# Side-chain replacements in a minibinder against a Lentisphaera DUF3859 protein

The target was a DUF3859 domain-containing protein from Lentisphaera, possibly a single domain of it.

Target sequence: MARKKTTFKMLSYGVHSHWDKSSKELPKLKKFTWQIPARLNIEFGYVLNIKQARGKKLEFIIDHPDFIDEKTGDTAAPFRGEMYIRSNDWDFFLGDTLWSPIEDKVGTWTLTTKIEGETLVQKRFTITEDQGQFSDWKI

Starting binder: MKSKEEKKKVLEEFLRRISRIFYYARKEAREVYEELKEIAEDDEDKDVFTEELVKNAIKNLLEKLEENLEEAYEDYLKKLKQ

A model of the two together, with the target as the first chain:
Amino acid sequence: MARKKTTFKMLSYGVHSHWDKSSKELPKLKKFTWQIPARLNIEFGYVLNIKQARGKKLEFIIDHPDFIDEKTGDTAAPFRGEMYIRSNDWDFFLGDTLWSPIEDKVGTWTLTTKIEGETLVQKRFTITEDQGQFSDWKI
Amino acid sequence: MKSKEEKKKVLEEFLRRISRIFYYARKEAREVYEELKEIAEDDEDKDVFTEELVKNAIKNLLEKLEENLEEAYEDYLKKLKQ
Repeated sequence: MARKKTTFKMLSYGVHSHWDKSSKELPKLKKFTWQIPARLNIEFGYVLNIKQARGKKLEFIIDHPDFIDEKTGDTAAPFRGEMYIRSNDWDFFLGDTLWSPIEDKVGTWTLTTKIEGETLVQKRFTITEDQGQFSDWKI
Repeated sequence: MKSKEEKKKVLEEFLRRISRIFYYARKEAREVYEELKEIAEDDEDKDVFTEELVKNAIKNLLEKLEENLEEAYEDYLKKLKQ
């Protein structure tokens, strides 16, 4: 039995508007960039359109700089999650919103998306101290 | 209300703002180009680089440029009327 092959394409990457979990809309992209300013409430990440993957397991991993997990008092582990894909044509956002304290979020954030154990995307964002790397031209 | 000299000053400020807007747009366009070029040339990223990604990057730049120019012009008109 021949089945259609799972495919994907990246639609965007960079700084996004704050994601409203009550909305079905994806966050709106503000700037295409792998360089993210270390500011509170900055949302960054990428959007993938994924086709022909209904019923397959998606796994995601966010490797982040070392910071302390407030609940355990230990260095926070990578953020991980998994889900089963419900649609054969789906836009998936992977990212995070920066929070206090901001200083320990500076560094490399590696975002990985896998389907059925195979890596689709692994991309690095660099969170840097906000020293005039402002992407907003509204002057 | 405003003298000819005051109107000239307001116009000059607007034109300098326009110049800055294009400077930042050009700077951002170059940064995006270099990033997309790296994706296109990386064997690990071949499935990531698509014409749709390029289209969306261009659309984002055009929308930002339009918004910034419109805002600059509206501000210029307000200052002329003050």

All structures were modelled, and every statement about binding is a prediction from a computed interface score, not a measurement.

## The helices opposite target Phe32 and Trp137

The variant E38R+N60A was superior to the starting design by the score and became the parent. In binder helix 2, Asn60 had rested against target Leu29 and Phe32, whereas Ala60 kept only Leu29. Binder Glu35 and Leu36 now reached Phe32, perhaps helped by the smaller side chain. In helix 1, Glu38 had lacked a stable contact and Arg38 lay near the like-charged target Lys123, which offered no obvious benefit.

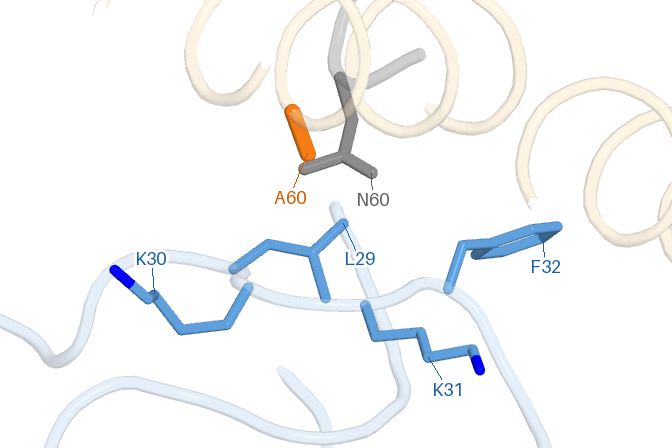
N60A beside target Leu29, Lys30, Lys31 and Phe32, with the old side chain gray, the new one orange and target residues blue. Throughout, dashed lines are the polar contacts of just the one model drawn; the description keeps to bonds found in a majority of the models.

E35W+N68M was less likely to bind, by the model, and was set aside. Binder Glu35 had hydrogen-bonded to target Tyr13 and Trp34, whereas Trp35 lay against Phe32, Trp34 and Gln35 without those bonds. Met68, in helix 2, kept target Trp137 but lost the bond Asn68 had made to the Lys138 backbone. Added bulk apparently did not make up for the polar contacts.

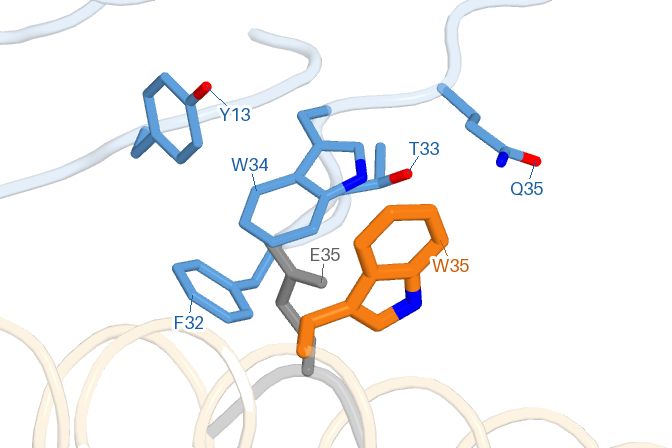
E35W with target Tyr13, Phe32, Trp34 and Gln35.

R17K+K46G scored about level with the parent, which was retained. In helix 1, Arg17 had touched target Ile139 and hydrogen-bonded to its backbone, while Lys17 only grazed it. Neither Lys46 nor Gly46 in the binder loop engaged the target consistently. The arginine's bond therefore seemed dispensable.

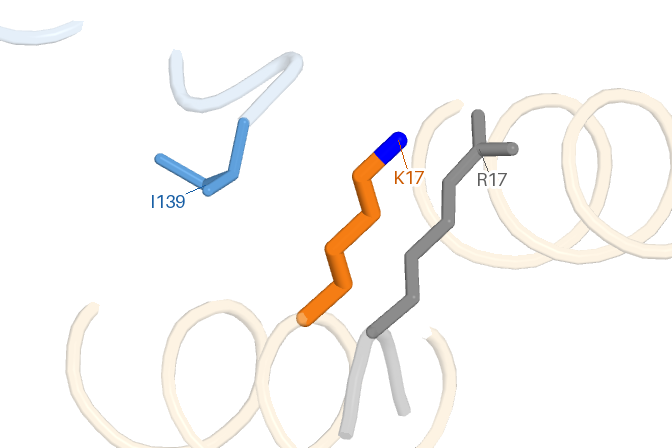
R17K beside target Ile139.

## The connecting loop and the flanking helices

With D47V+N68V, the model judged binding more likely, and this variant became the parent. In the binder loop, Asp47 had held no lasting contact, but Val47 nestled against target Met10 and Lys123. Val68 gave up the bond to the Lys138 backbone and lay against target Trp137 and Ile139. Both replacements put compact nonpolar groups beside hydrophobic surface, and either could have supplied the gain.

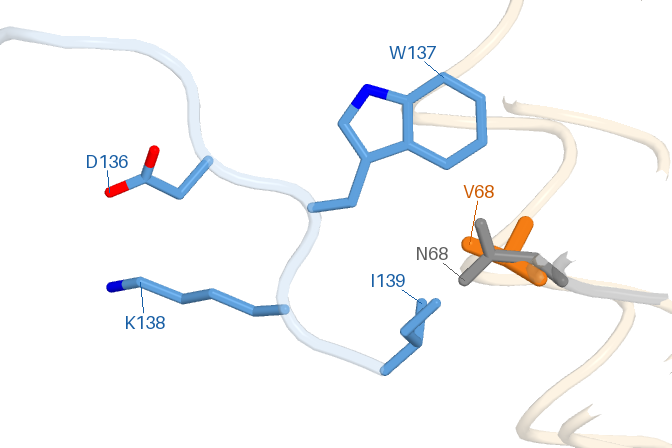
N68V with target Asp136, Trp137, Lys138 and Ile139.

E35W+L53M was far inferior by the score and was discarded. The model could not place it reliably, so its contacts were unknown. It removed binder Glu35's hydrogen bonds to target Tyr13 and Trp34 and altered Leu53, which had fitted against target Ser12, Tyr13 and Phe32 from helix 2. Both variants carrying Trp35 thus lost ground, though neither isolated it.

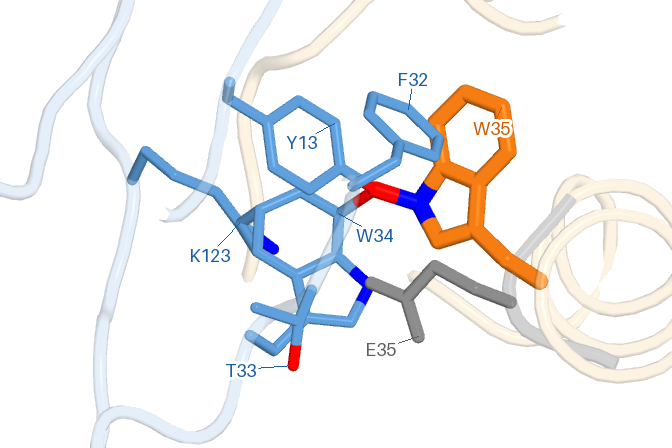
E35W with target Tyr13, Phe32, Trp34 and Lys123.

E28L+D45F was much less likely to bind, by the model, and was dropped. No dependable complex emerged. In the parent, Glu28 of helix 1 had hydrogen-bonded to target Trp137, and loop residue Asp45 had formed salt bridges with target Lys123 and Arg124. Nonpolar side chains could supply neither interaction, a plausible cause of the decline.

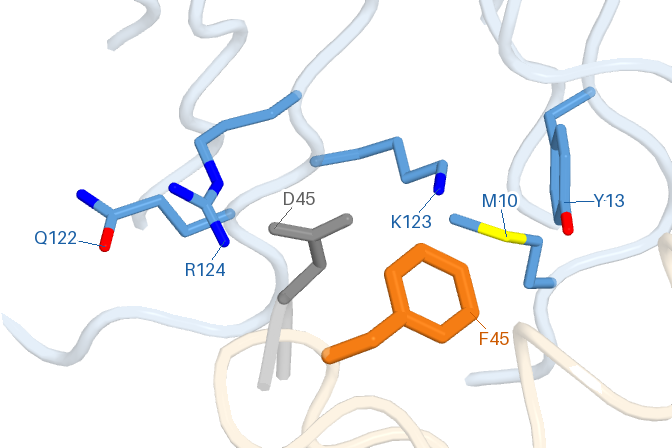
D45F laid onto the earlier design's pose, with target Met10, Tyr13, Lys123 and Arg124.

The score placed R17L+I39L+L53F far below the parent, which stayed. Its docking was uncertain. Binder Arg17 had only brushed target Ile139, while Ile39 in helix 1 had touched Tyr13, and Leu53 had met Ser12, Tyr13 and Phe32. Reshaping the side chains around Tyr13 may have spoiled a close fit.

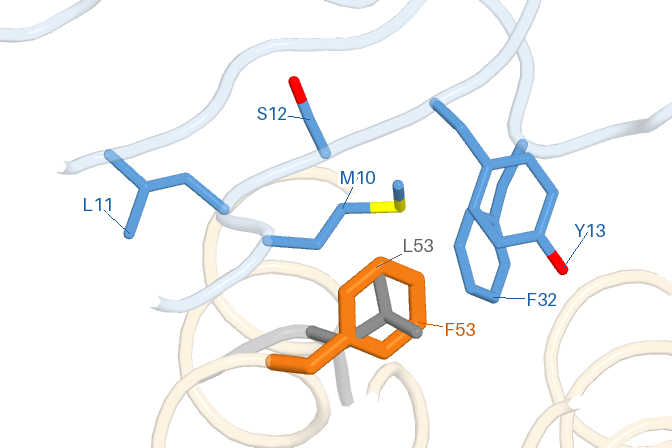
L53F with target Met10, Ser12, Tyr13 and Phe32.

V47W+N56I proved inferior by the score and was not kept. Binder Trp47 spread over target Phe8, Met10 and Val121 but left Lys123, which Val47 had touched. Ile56, in helix 2, met target Leu11 and Leu29 but could not reproduce Asn56's hydrogen bond to the Leu11 backbone. Binder Glu44 also lost its salt bridge to target Arg124. The new hydrophobic contacts seemingly did not repay these losses.

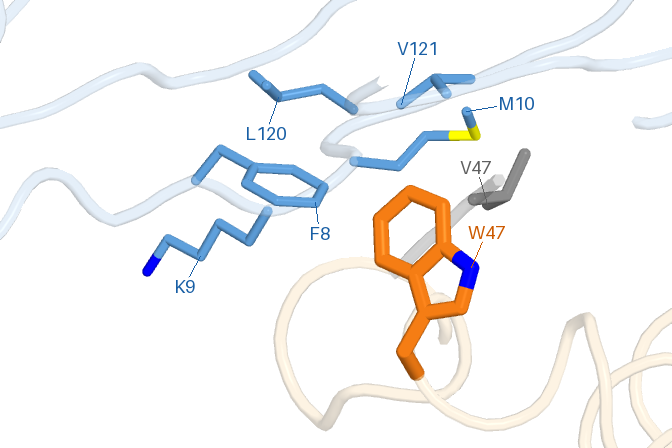
V47W with target Phe8, Met10 and Val121, the old binder laid onto the new pose.

For L36V+A60D, modelled binding became far less likely, and the parent stood. The variant had no trustworthy placement. Binder Leu36 had leaned on target Phe32 and Ala60 on Leu29. Valine may have been too short to reach the ring, while aspartate would have brought a charge against a hydrophobic side chain.

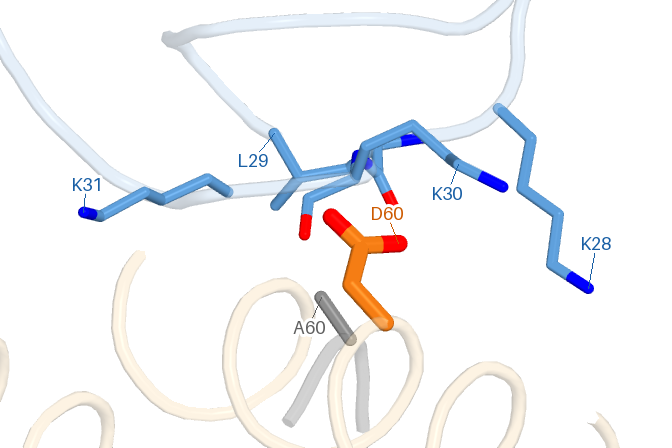
A60D laid onto the earlier design's pose, with target Lys28, Leu29, Lys30 and Lys31.

L36R+V68A was less likely to bind, by the model, and was rejected. Binder Arg36 lost the leucine's contact with target Phe32 and found no regular partner. Ala68 touched target Trp137 and Lys138 but no longer reached Ile139, as valine had. Thinner nonpolar cover at either site could explain the result.

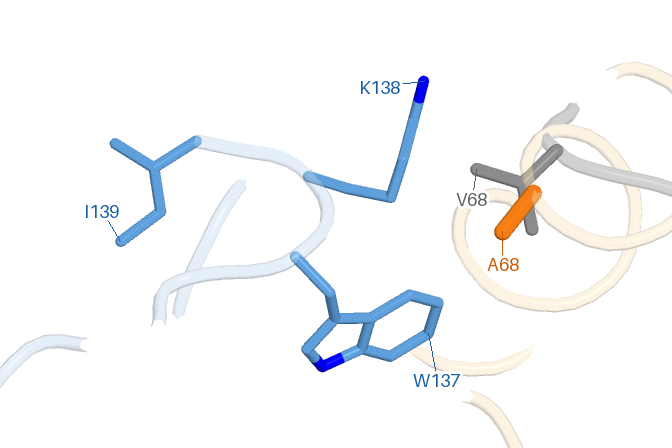
V68A beside target Trp137, Lys138 and Ile139.

V48E+L65I came out superior by the score and was adopted as the parent. Loop residue Val48 had touched target Phe8, whereas Glu48 had no persistent contact. In helix 2, Ile65 sat against target Trp137 just as leucine had. Elsewhere, binder Arg38 gained a hydrogen bond to target Tyr13 and Ile39 reached Phe32, although Leu53 lost Ser12 and Tyr13. The replaced residues' own contacts did not explain the gain.

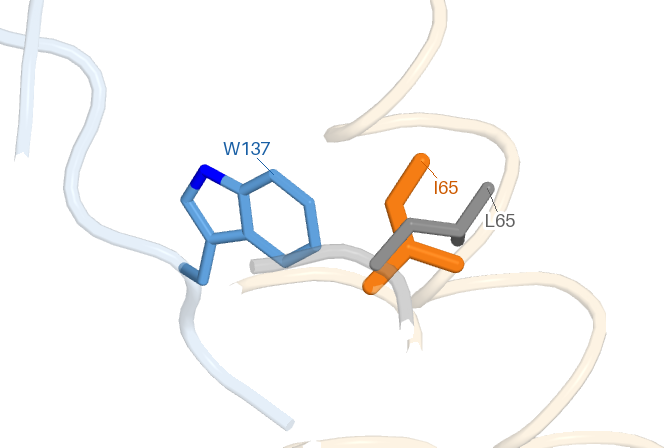
L65I beside target Trp137.

## Helix 1 and the polar edges of the interface

A25D+R38D was far inferior by the score and went no further. The model found no convincing arrangement for it. In helix 1, Ala25 had lain against target Trp137, where a carboxylate would probably be costly to bury. Asp38 was probably too short to keep Arg38's hydrogen bond to target Tyr13, even though its charge complemented nearby Lys123.

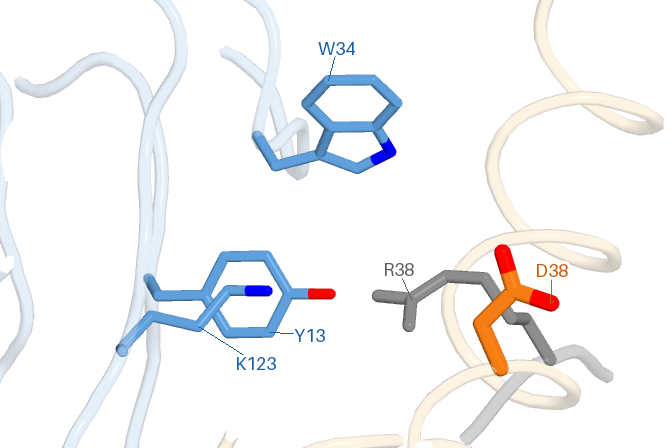
R38D with target Tyr13, Trp34 and Lys123.

By the model, K27E+E35L+A57K was much less likely to bind, leaving the parent in place. Its position on the target was unresolved. Lys27 in helix 1 had merely skimmed target Ser135, so the other replacements were likelier causes. Binder Leu35 could not make the glutamate's bonds to target Tyr13 and Trp34, and Lys57 put a long, charged chain where Ala57 of helix 2 had met Phe32.

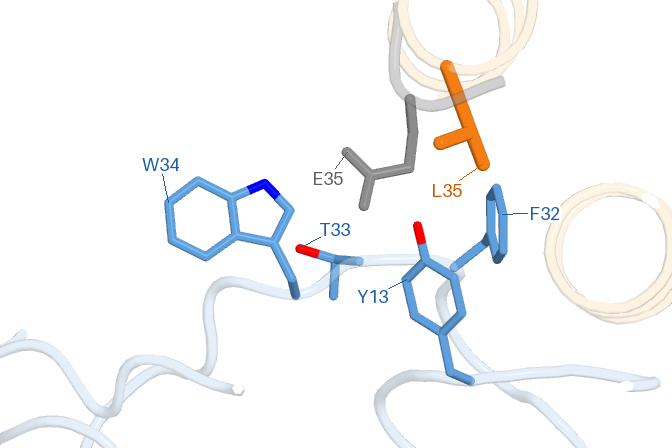
E35L laid onto the earlier design's pose, with target Tyr13, Phe32, Thr33 and Trp34.

K27Q+A60K also scored far below the parent and was abandoned. No reliable complex was obtained. Binder Lys27 had been marginal to the interface, whereas Ala60 had sat against target Leu29. Together with the Asp60 variant, this suggested that the site disfavored charge of either sign, though both variants carried another replacement.

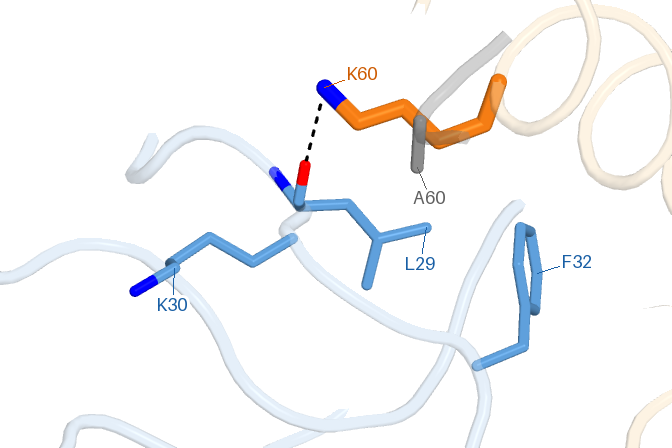
A60K with target Leu29, Lys30 and Phe32.

E28R+E44Y made binding far less likely, by the model, and was not carried forward. Binder Arg28 still touched target Lys31 and Trp137, but traded the hydrogen bond to Trp137 for one to the Phe32 backbone and brought positive charge near Lys31. Binder Glu31 lost its salt bridge to that lysine. In the loop, Tyr44 had no stable partner, whereas Glu44 had paired with target Arg124. Removing acids beside basic target residues probably accounted for the drop.

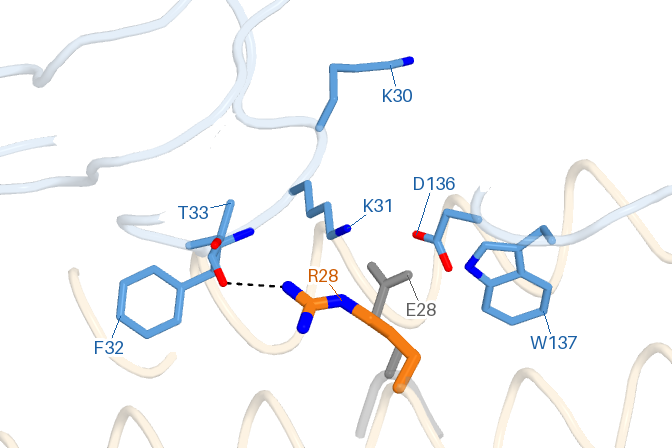
E28R with target Lys31, Phe32 and Trp137.

R38L+E52Q was greatly inferior by the score, so the parent remained. Binder Leu38 lost the arginine's hydrogen bond to target Tyr13 and made no sustained contact. In helix 2, Gln52 stayed against target Leu11 but lacked Glu52's salt bridge to Lys9. Binder Asp45 also lost its bond to the target Arg124 backbone. These polar losses may have outweighed any relief from removing a positive charge near Lys123.

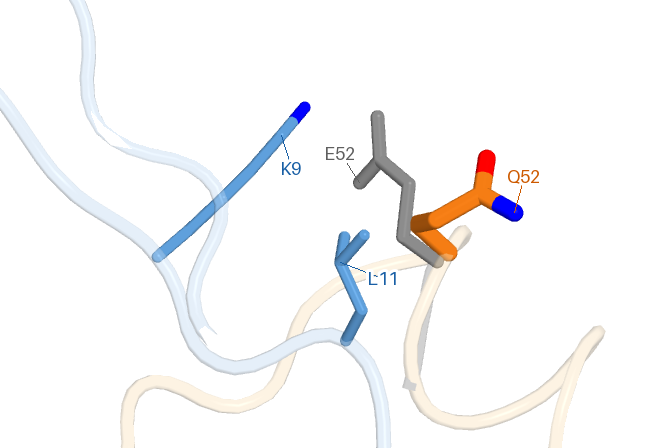
E52Q beside target Lys9 and Leu11.

K27I+I39Q+L77M was more likely to bind, by the model, and was kept. Binder Ile39 had touched target Tyr13 and Phe32, whereas Gln39 stayed against Tyr13 and hydrogen-bonded to both it and Lys123. Binder Arg38 gave up its Tyr13 bond and settled against target Trp34. Ile27 only grazed target Ser135, like the lysine before it, and position 77 in helix 2 had no steady partner with either residue. The glutamine was the most plausible contributor, but was not tested alone.

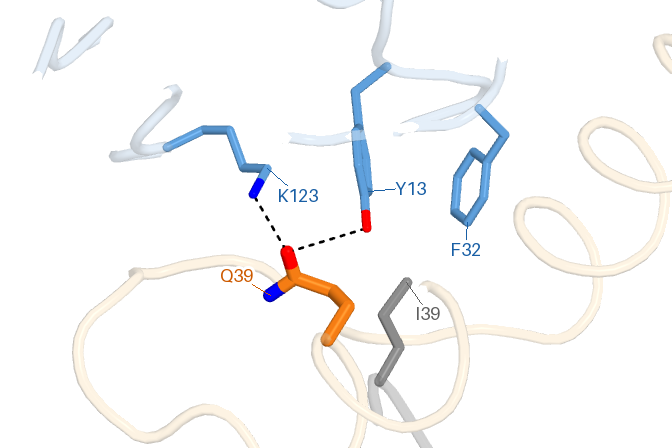
I39Q with target Tyr13, Phe32 and Lys123.

## The resulting interface

The best design carried K27I+E38R+I39Q+D47V+V48E+N60A+L65I+N68V+L77M. It was far superior to the starting design by the score, and its interface was predicted with confidence.

Final binder: MKSKEEKKKVLEEFLRRISRIFYYARIEAREVYEELKRQAEDDEDKVEFTEELVKNAIKALLEKIEEVLEEAYEDYMKKLKQ

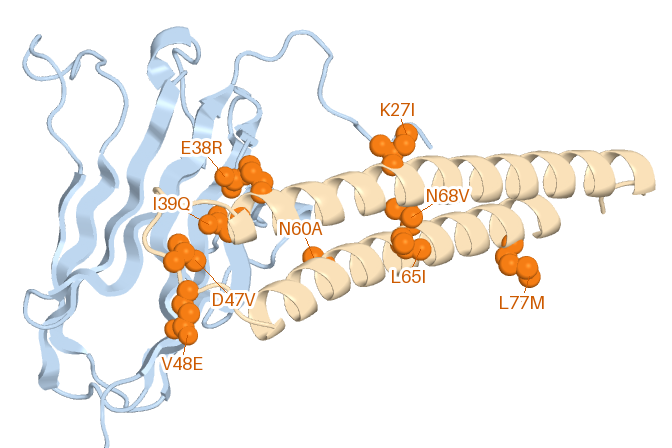
The whole final complex, with the target pale blue, the binder pale orange and side chains that differ from the start as orange spheres.

Because replacements were always combined, preferences at single positions remained inferences. The predictions favored close nonpolar cover of the target's exposed hydrophobic residues. Binder Tyr24, Ala25, Leu61, Ile65 and Val68 gathered around target Trp137, while Leu36, Leu53 and Ala57 covered Phe32. Small side chains suited binder position 60 beside target Leu29 and position 47 beside Met10.

Around these patches, the predictions favored hydrogen-bonding partners: binder Glu28 for target Trp137, Glu35 for Tyr13 and Trp34, Gln39 for Tyr13 and Lys123, and Asn56 for the Leu11 backbone. Acidic binder residues at 42, 44 and 45 complemented the target's Lys123–Arg124 patch, as Glu31 did Lys31 and Glu67 did Lys30. Binder Arg38 was an exception to this charge matching, lying against target Trp34 despite the positive residues nearby.

The predictions disfavored variants that put charge at binder positions 25, 36, 57 or 60, altered Leu53, shortened Arg38, or traded the polar groups at 28, 35, 44, 45 and 56 for hydrophobic bulk.